# Reading an antibody interface on a DUF503 protein

The target is a DUF503 domain-containing protein from an Acidimicrobiia bacterium, and the binder is an antibody Fv.

Target sequence: MHVLAVVYDLHIPGCQSLKERRSVLRPVLSGVARRFSVSVAETGHNDLWQRAEVGVAVVSGQTSQCRTLADELDRYMWSIPEIEVVGSTAHWLNTDE

Starting Fv: VH: QVQLVQSGAEVKKPGSSVKVSCKASGGSIINYYISWVRQAPGQGLEWMGWIALFFDSKNYAQKFQGRVIITADESSNTAYMELNSLKSEDTAVYYCAKSPVVSRENPPPENSHAFDIWGQGTMVTVSS VL: DIVLTQTPLSLPVSLGDQASISCRSSQSLVGSSGSNNLHWYLQKPGQSPKLLIYKGSNRFSGVPDRFSGSGSGTDFTLKISRVEAEDLGVYFCSQLSRSLTITFGAGTKLELK

Folding the sequences together gives this model.
Amino acid sequence: MHVLAVVYDLHIPGCQSLKERRSVLRPVLSGVARRFSVSVAETGHNDLWQRAEVGVAVVSGQTSQCRTLADELDRYMWSIPEIEVVGSTAHWLNTDE
Amino acid sequence: QVQLVQSGAEVKKPGSSVKVSCKASGGSIINYYISWVRQAPGQGLEWMGWIALFFDSKNYAQKFQGRVIITADESSNTAYMELNSLKSEDTAVYYCAKSPVVSRENPPPENSHAFDIWGQGTMVTVSS
Amino acid sequence: DIVLTQTPLSLPVSLGDQASISCRSSQSLVGSSGSNNLHWYLQKPGQSPKLLIYKGSNRFSGVPDRFSGSGSGTDFTLKISRVEAEDLGVYFCSQLSRSLTITFGAGTKLELK
């Protein structure tokens, strides 16, 4: 079993309230969950208007499938006009070591 | 077997517009990124933009912003590229090319983000 | 935009030679997954480009094993172990950047001496 976790550090340009922040992030989270077979959640920067941390976990029996899905997820996240991906970090967990 | 078939060659005058079509068969266009790439005679490849219907998303190369319009129609399984305000330097072969969309409904292929199928090309000549 | 610099621009060979083509990126092409987002295409005269190598080192279906890709990050190499007549043409590298732009190298023409 292979798990790839990706943590996205996001900037929300021009956001002026926590309410506006939620209205941007909720569609991002639901959009990822609807389009990809992954687990997704907001994981940090919750009290900042223009920042968010979003974590995604993908599981597969093959590392190549995890990579392919994460590569597409990157492209999807980069395409969302209401946010800017400032950075991402990836972590692997493999159970057949 | 997926194929991309493009519309025929066109001769245009400077200042006019051209709209090239790219019809997919053997698969549904909603499952593809469709990019438009051009090649002037004796020159290299130049990317113009892409559209992905599944993501309701498109992007244009900065050089072509304001002049290019890329659209797609799922019901006809066809993508289109329209280039406005034509100049002689727009004389080129125009290709459409596809790469797979990866999604919950379309399992990840090994070759995502690469152009695995190309159209035959459409020659557009811009001359006075 | 990310610039891809191919060398050489022209590579004259005899049939049976080993050939090596370089593609250098102005920025790292490693994505979140660790994949190298660089691809290689061959365009034969009068034809559309065809995919050879994806994600740095993976041969596309039907591509002979005399083609191999290597490298990571910014420096990538395509090798042909024994050049055949059907391998002649122009080789392009390409990438997708975080700005969602796609760029190509200028091309390397593989031609007979």

Numbering runs sequentially along each chain and follows no antibody scheme. Binder residues carry VH or VL, and residues without a chain label belong to the target. All structures and mutation effects here come from computational modelling and scoring of the interface, not from experiment.

The site centres on a target helix running from S64 to S79, which presents the acidic D71, E72 and D74 alongside R75 and W78. R35 and F36 form a neighbouring patch, and the strand residues V85 and S88 form another. In the starting design, VH covers E72 and the R35 patch, while VL covers D71, D74 and W78. Each step mutates the running best, initially the starting design, and is compared with it.

## Around D71 and the R35 patch

Step 1 makes VL S35N in CDR-L1, and predicted affinity is much lower. The serine hydrogen-bonds to D71. Asparagine can also donate to a carboxylate, but its longer side chain needs a different geometry, which the loop as it stands may not supply. The variant cannot be placed reliably on the target, so this is an inference.

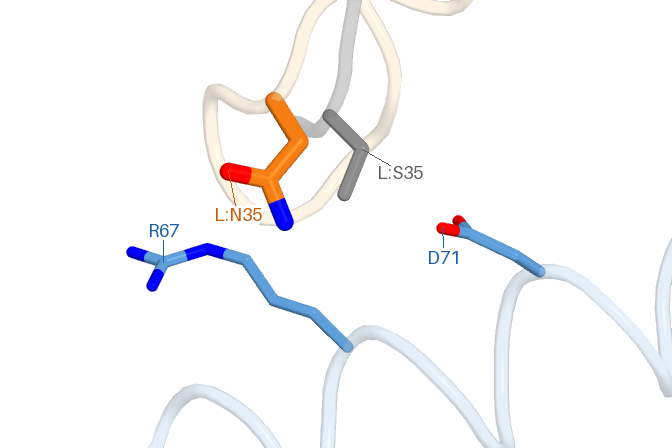
VL S35N is overlaid on the earlier pose, with the old side chain in gray, the new one in orange, and target R67 and D71 in blue. Dashes in these pictures mark polar contacts in a single prediction; the description keeps to bonds found in a majority of the models.

Step 2, VH S103D in CDR-H3, is predicted to impair binding. The serine only grazes R35 and F36, and the aspartate's position is uncertain. An acid near an arginine might seem attractive, and these sparse contacts do not explain the loss.

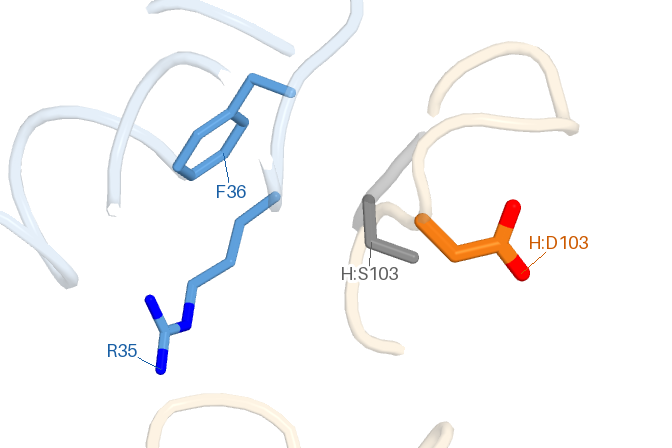
VH S103D is shown beside target R35 and F36.

Step 3 pairs VH F54Y in CDR-H2 with VH P109R in CDR-H3 and is far inferior by the score. VH F54 rests against R35, while VH P109 has only marginal contact with T68. The added hydroxyl may be poorly accommodated, or losing proline may loosen the loop. No dependable model of the complex separates these possibilities.

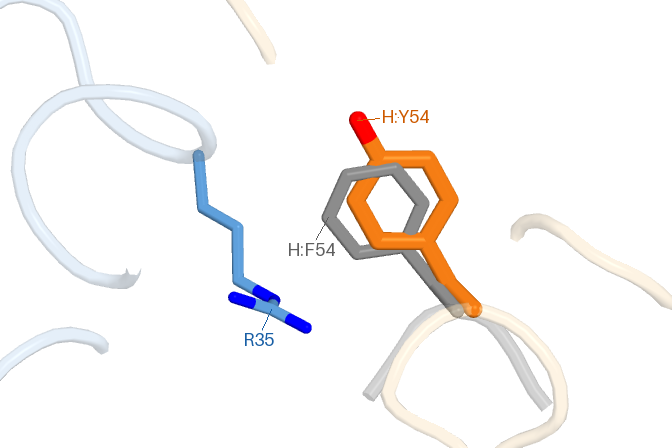
VH F54Y is overlaid on the earlier pose near target R35.

In step 4, VH F54Y comes with VH R104D in CDR-H3, and the pair is predicted to be strongly deleterious. VH R104 lies against F36 and hydrogen-bonds to the backbone of A33, R35 and F36, using its own backbone for R35. A short, acidic side chain is unlikely to replace arginine as a donor, although the new arrangement is unresolved and the tyrosine may also contribute.

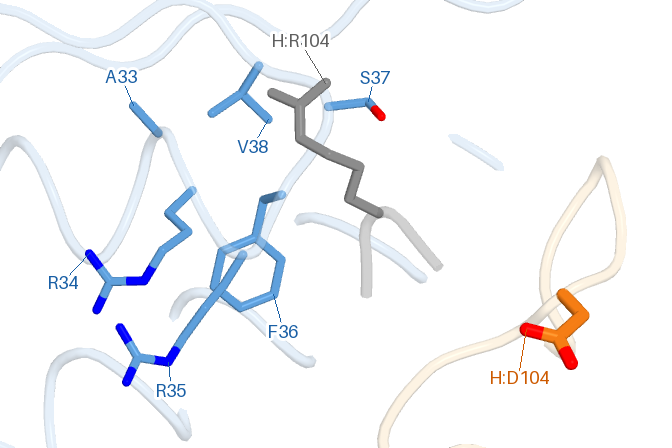
VH R104D is overlaid on the earlier pose beside target A33 through V38.

## The acidic helix face and its flanks

Step 5 introduces VH V102H in CDR-H3 and VL N37H in CDR-L1, and predicted affinity is lower. The valine sits against E72, and the asparagine just reaches D71. Imidazole rings may fit poorly this close to the helix, but their contacts are uncertain and neither mutation is tested alone.

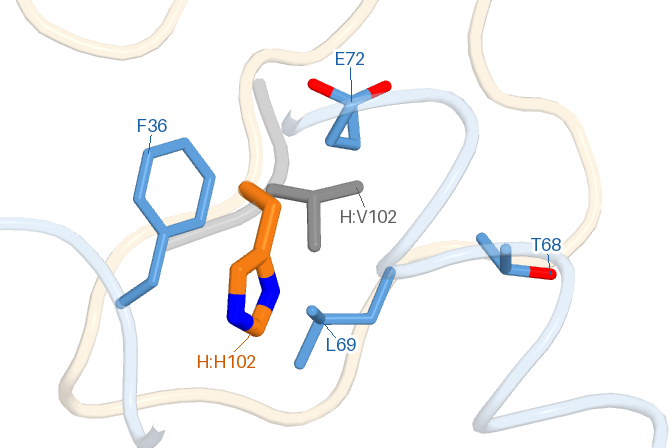
VH V102H is shown with target F36, T68, L69 and E72.

Step 6 combines VH R104Q with VL S32Y in CDR-L1 and is predicted to impair binding severely. VL S32 hydrogen-bonds to D74 and S88, and its backbone also bonds to D74. Tyrosine carries its hydroxyl much farther out, which could break this compact network, while glutamine could weaken the hold of VH R104 on the target backbone. The modelling settles neither point.

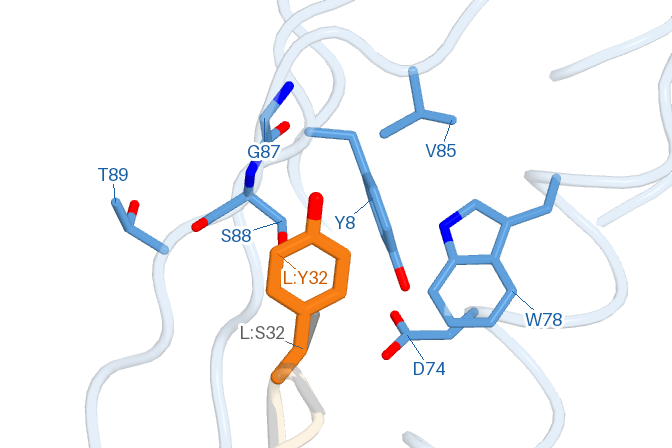
VL S32Y is overlaid on the earlier pose near target Y8, D74, W78, V85 and S88.

With VH F55W in CDR-H2, step 7 is far inferior by the score. The phenylalanine nestles among R35, F36, E72 and Y76, bridging the patch and the helix. The variant has no trustworthy placement, but this single mutation suggests that aromatic character is not enough and that the larger indole does not suit the space.

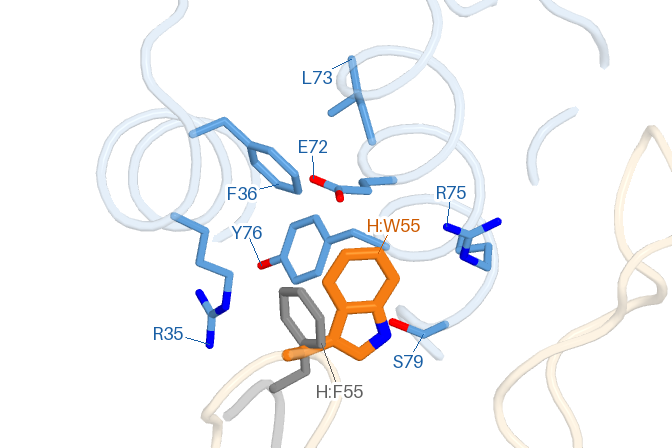
VH F55W is shown among target R35, F36, E72, R75 and Y76.

Step 8 tries VH Y33L in CDR-H1, which is predicted to be strongly deleterious. The tyrosine hydrogen-bonds to E72 and lies against both E72 and R75. Leucine's contacts are uncertain, but it offers neither a hydroxyl nor a flat ring, so it probably serves this charged surface poorly.

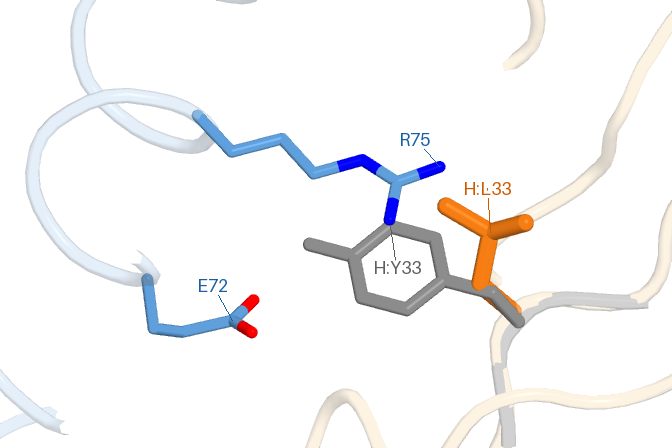
VH Y33L is overlaid on the earlier pose beside target E72 and R75.

Step 9, VH V102T with VL S35F, lowers predicted affinity. Threonine keeps roughly the shape of the valine beside E72 but adds polarity, and phenylalanine cannot reproduce the serine's hydrogen bond to D71. Either could account for the loss, and the bound arrangement remains unclear.

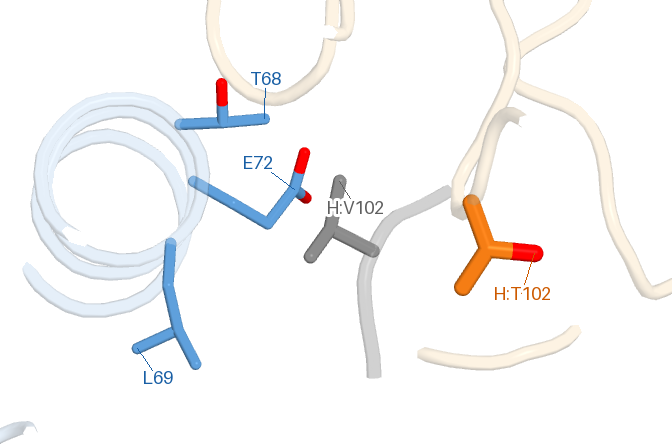
VH V102T is overlaid on the earlier pose near target T68, L69 and E72.

Step 10 makes VH S99N in CDR-H3 and VL S35T, and predicted affinity falls sharply. VH S99 only brushes R75. Threonine retains a hydroxyl that could bond to D71, but its branching may turn that group away. With two mutations and no reliable structure, the cause stays open.

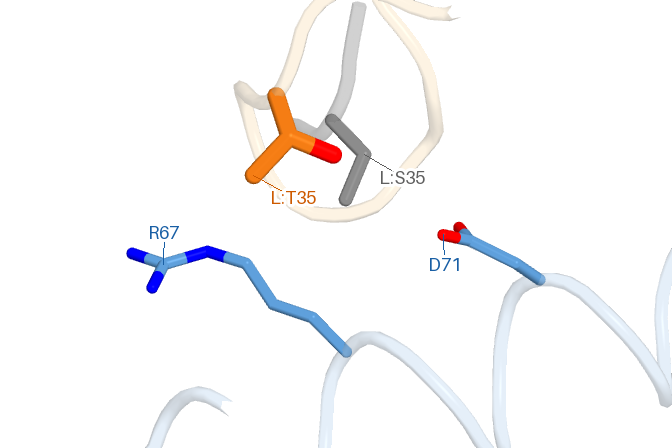
VL S35T is overlaid on the earlier pose beside target R67 and D71.

In step 11, VH F55R and VH V102R together are predicted to impair binding greatly. Both original residues make nonpolar contact with E72. Arginines could in principle pair with that acid, but R35 and R75 are also nearby and the aromatic ring is lost. No convincing complex emerges, which suggests that added positive charge does not substitute for fit here.

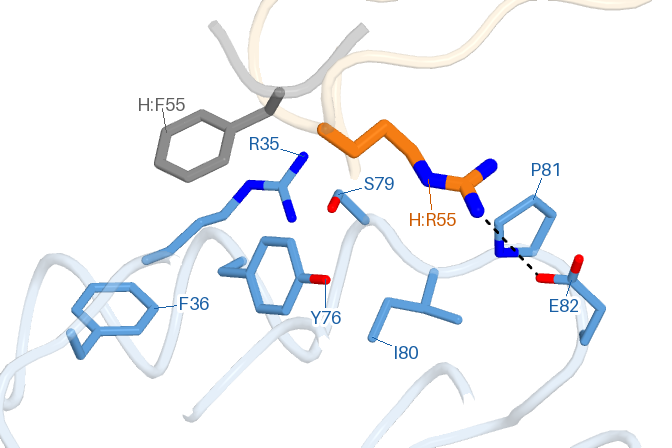
VH F55R is shown with target R35, F36, Y76 and S79.

## CDR-L1 and CDR-H3 along the helix

Step 12 combines VH E110D in CDR-H3 with VL G31L in CDR-L1 and is far superior by the score. The glycine scarcely contacts D74, whereas the leucine lies against D71 and W78. VH E110 hydrogen-bonds to S64, while VH D110 in this model bonds through its backbone to T68. Elsewhere, VL K55 in CDR-L2, the salt-bridge partner of D71, gains close packing against that residue.

Leucine plausibly helps by covering part of the W78 ring with a nonpolar side chain, but the gain cannot be assigned to either mutation alone. Both are carried forward in the new running best.

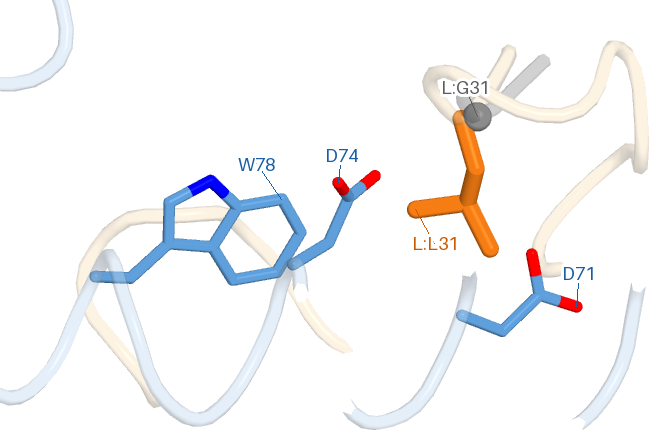
VL G31L is shown with target D71, D74 and W78.

Step 13 applies VL S35N to this running best and is predicted to improve binding. Asparagine keeps the hydrogen bond to D71 and adds packing against R67 and D71. Across the interface, VH R104 loses contact with R35 and S37. The mutation is kept.

The same substitution is predicted to be strongly deleterious in step 1, and the backgrounds differ only by VH E110D and VL G31L. The nearby leucine may seat CDR-L1 so that the longer amide fits. Whatever the mechanism, a mutation's predicted effect can reverse when other residues change.

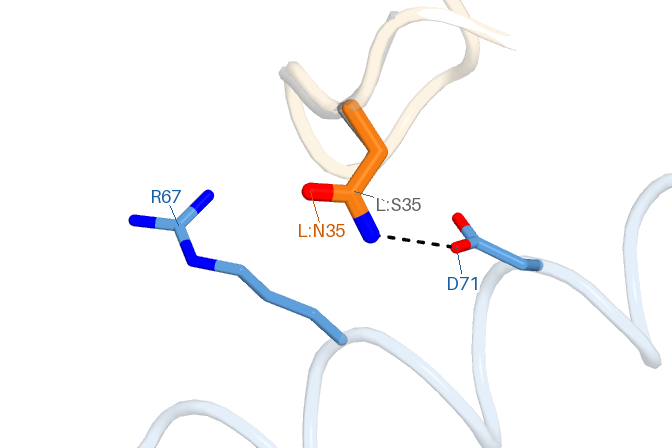
VL S35N is shown beside target R67 and D71.

Step 14 makes VL L31D along with VL S97T in CDR-L3, and predicted affinity is much lower. The leucine contacts D71 and W78, while the serine only skims W78. The variant's placement is uncertain, but aspartate would remove nonpolar surface and bring negative charge near D71 and D74. A contribution from the threonine cannot be excluded.

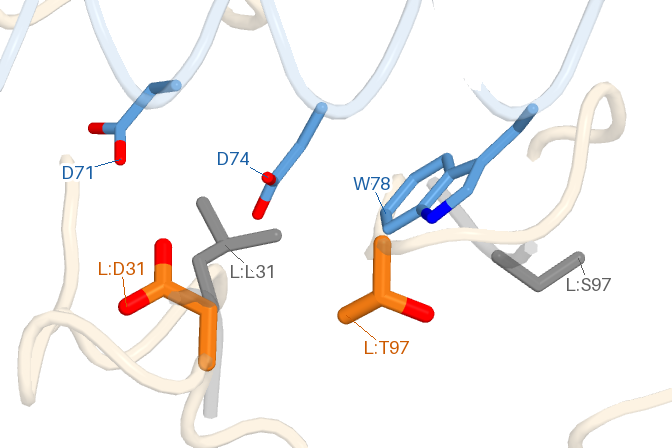
VL L31D and VL S97T are overlaid on the earlier pose near target D71, D74 and W78.

Step 15, VH S103D with VL L31N, is predicted to be strongly deleterious. In the running best, VH S103 is now closely engaged: it touches F36, hydrogen-bonds to the R35 backbone, and bonds to E72 through both side chain and backbone. Aspartate would set an acid against E72, and asparagine would put a polar group where leucine meets W78. Both costs are plausible, though no reliable model confirms either.

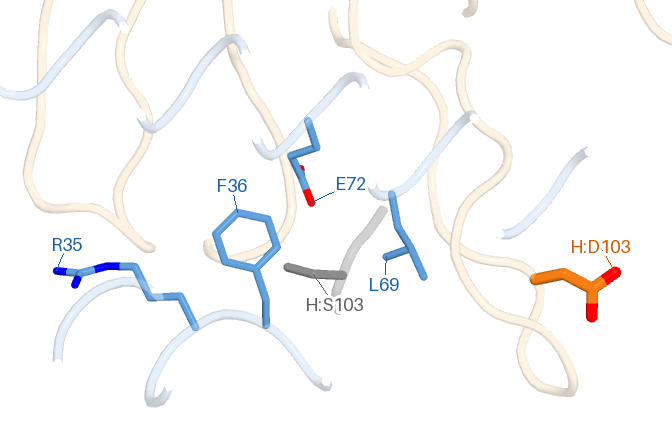
VH S103D is overlaid on the earlier pose with target R35, F36, L69 and E72.

## Contacts from R67 to R75

Step 16 pairs VL S32P with VL L96I in CDR-L3, and the result is far inferior by the score. Proline has neither a hydroxyl nor a backbone NH, so it is unlikely to sustain the serine's bonds to D74 and S88. Isoleucine also reshapes the side chain lying against R75. The new contacts cannot be assigned with confidence.

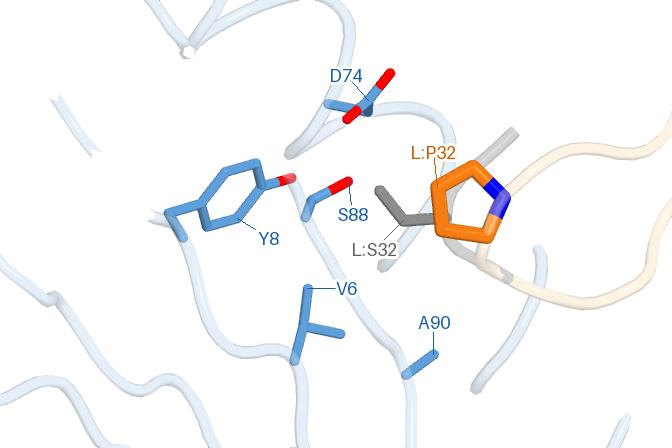
VL S32P is shown with target V6, Y8, D74, S88 and A90.

In step 17, VH V102N and VL S33A in CDR-L1 are predicted to impair binding severely. In the running best, the valine contacts L69 and E72 and bonds to E72 through its backbone. Asparagine still touches E72 but loses both that bond and the L69 contact. Alanine keeps the serine's contact with R67 but gives up its hydrogen bond to D71. The drop probably reflects these losses, in unknown proportion.

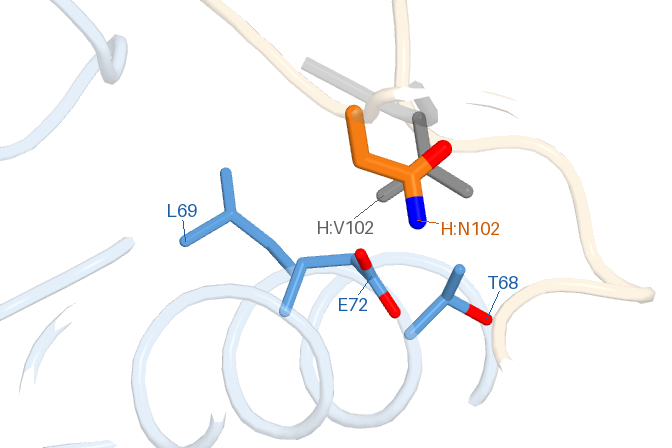
VH V102N is shown beside target T68, L69 and E72.

Step 18 places VH P100G and VH S112F in CDR-H3, and predicted affinity is much lower. The proline makes only glancing contact with E72, and the serine hydrogen-bonds to T68. Glycine may make the loop more flexible, while phenylalanine replaces a small polar group with a bulky ring. How the variant would sit is unresolved.

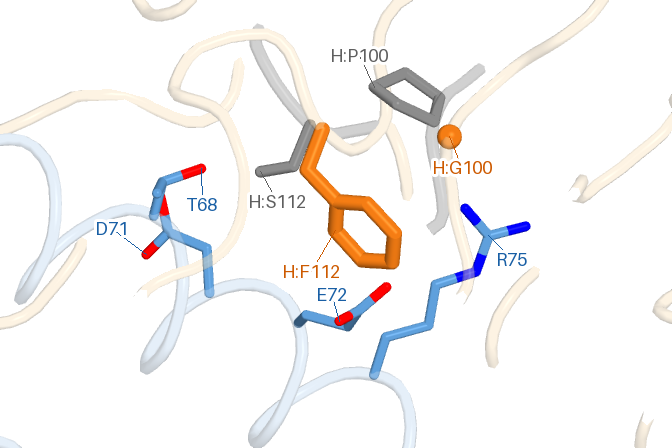
VH S112F and VH P100G are overlaid on the earlier pose near target T68, D71, E72 and R75.

## The whole interface

The best design overall is the one from step 13, carrying VH E110D, VL G31L and VL S35N. It is far superior to the start by the score, and its interface is predicted with confidence. In this model VH D110 hydrogen-bonds to S64, and T68 is held by VH S112 and the backbone of VH P109.

Final Fv: VH: QVQLVQSGAEVKKPGSSVKVSCKASGGSIINYYISWVRQAPGQGLEWMGWIALFFDSKNYAQKFQGRVIITADESSNTAYMELNSLKSEDTAVYYCAKSPVVSRENPPPDNSHAFDIWGQGTMVTVSS VL: DIVLTQTPLSLPVSLGDQASISCRSSQSLVLSSGNNNLHWYLQKPGQSPKLLIYKGSNRFSGVPDRFSGSGSGTDFTLKISRVEAEDLGVYFCSQLSRSLTITFGAGTKLELK

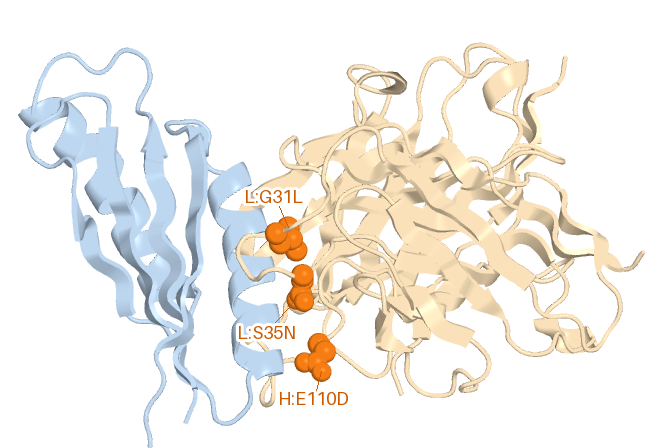
The final complex shows the target in pale blue and the binder in pale orange, with the side chains of VH D110, VL L31 and VL N35 as orange spheres.

The predictions favor a binder that meets the helix's acids mainly with neutral hydrogen-bond donors. VL S33 and VL N35 serve D71, supported by the salt bridge from VL K55. VH Y33 and VH S103 serve E72, and the small VL S32 links D74 to S88. Asparagine at VL 35 is favored only in the background containing VL L31 and VH D110.

Around this polar core, the predictions favor nonpolar side chains of fitting size: leucine at VL 31 against W78, phenylalanine at VH 55 by F36 and Y76, and valine at VH 102 against L69 and E72.

Single mutations argue against tryptophan at VH 55, leucine at VH 33 and aspartate at VH 103. Paired mutations argue, less specifically, against polar residues at VL 31 or VH 102, added arginines around E72, tyrosine or proline at VL 32, a bulky ring at VH 112, and removal of the prolines at VH 100 and VH 109.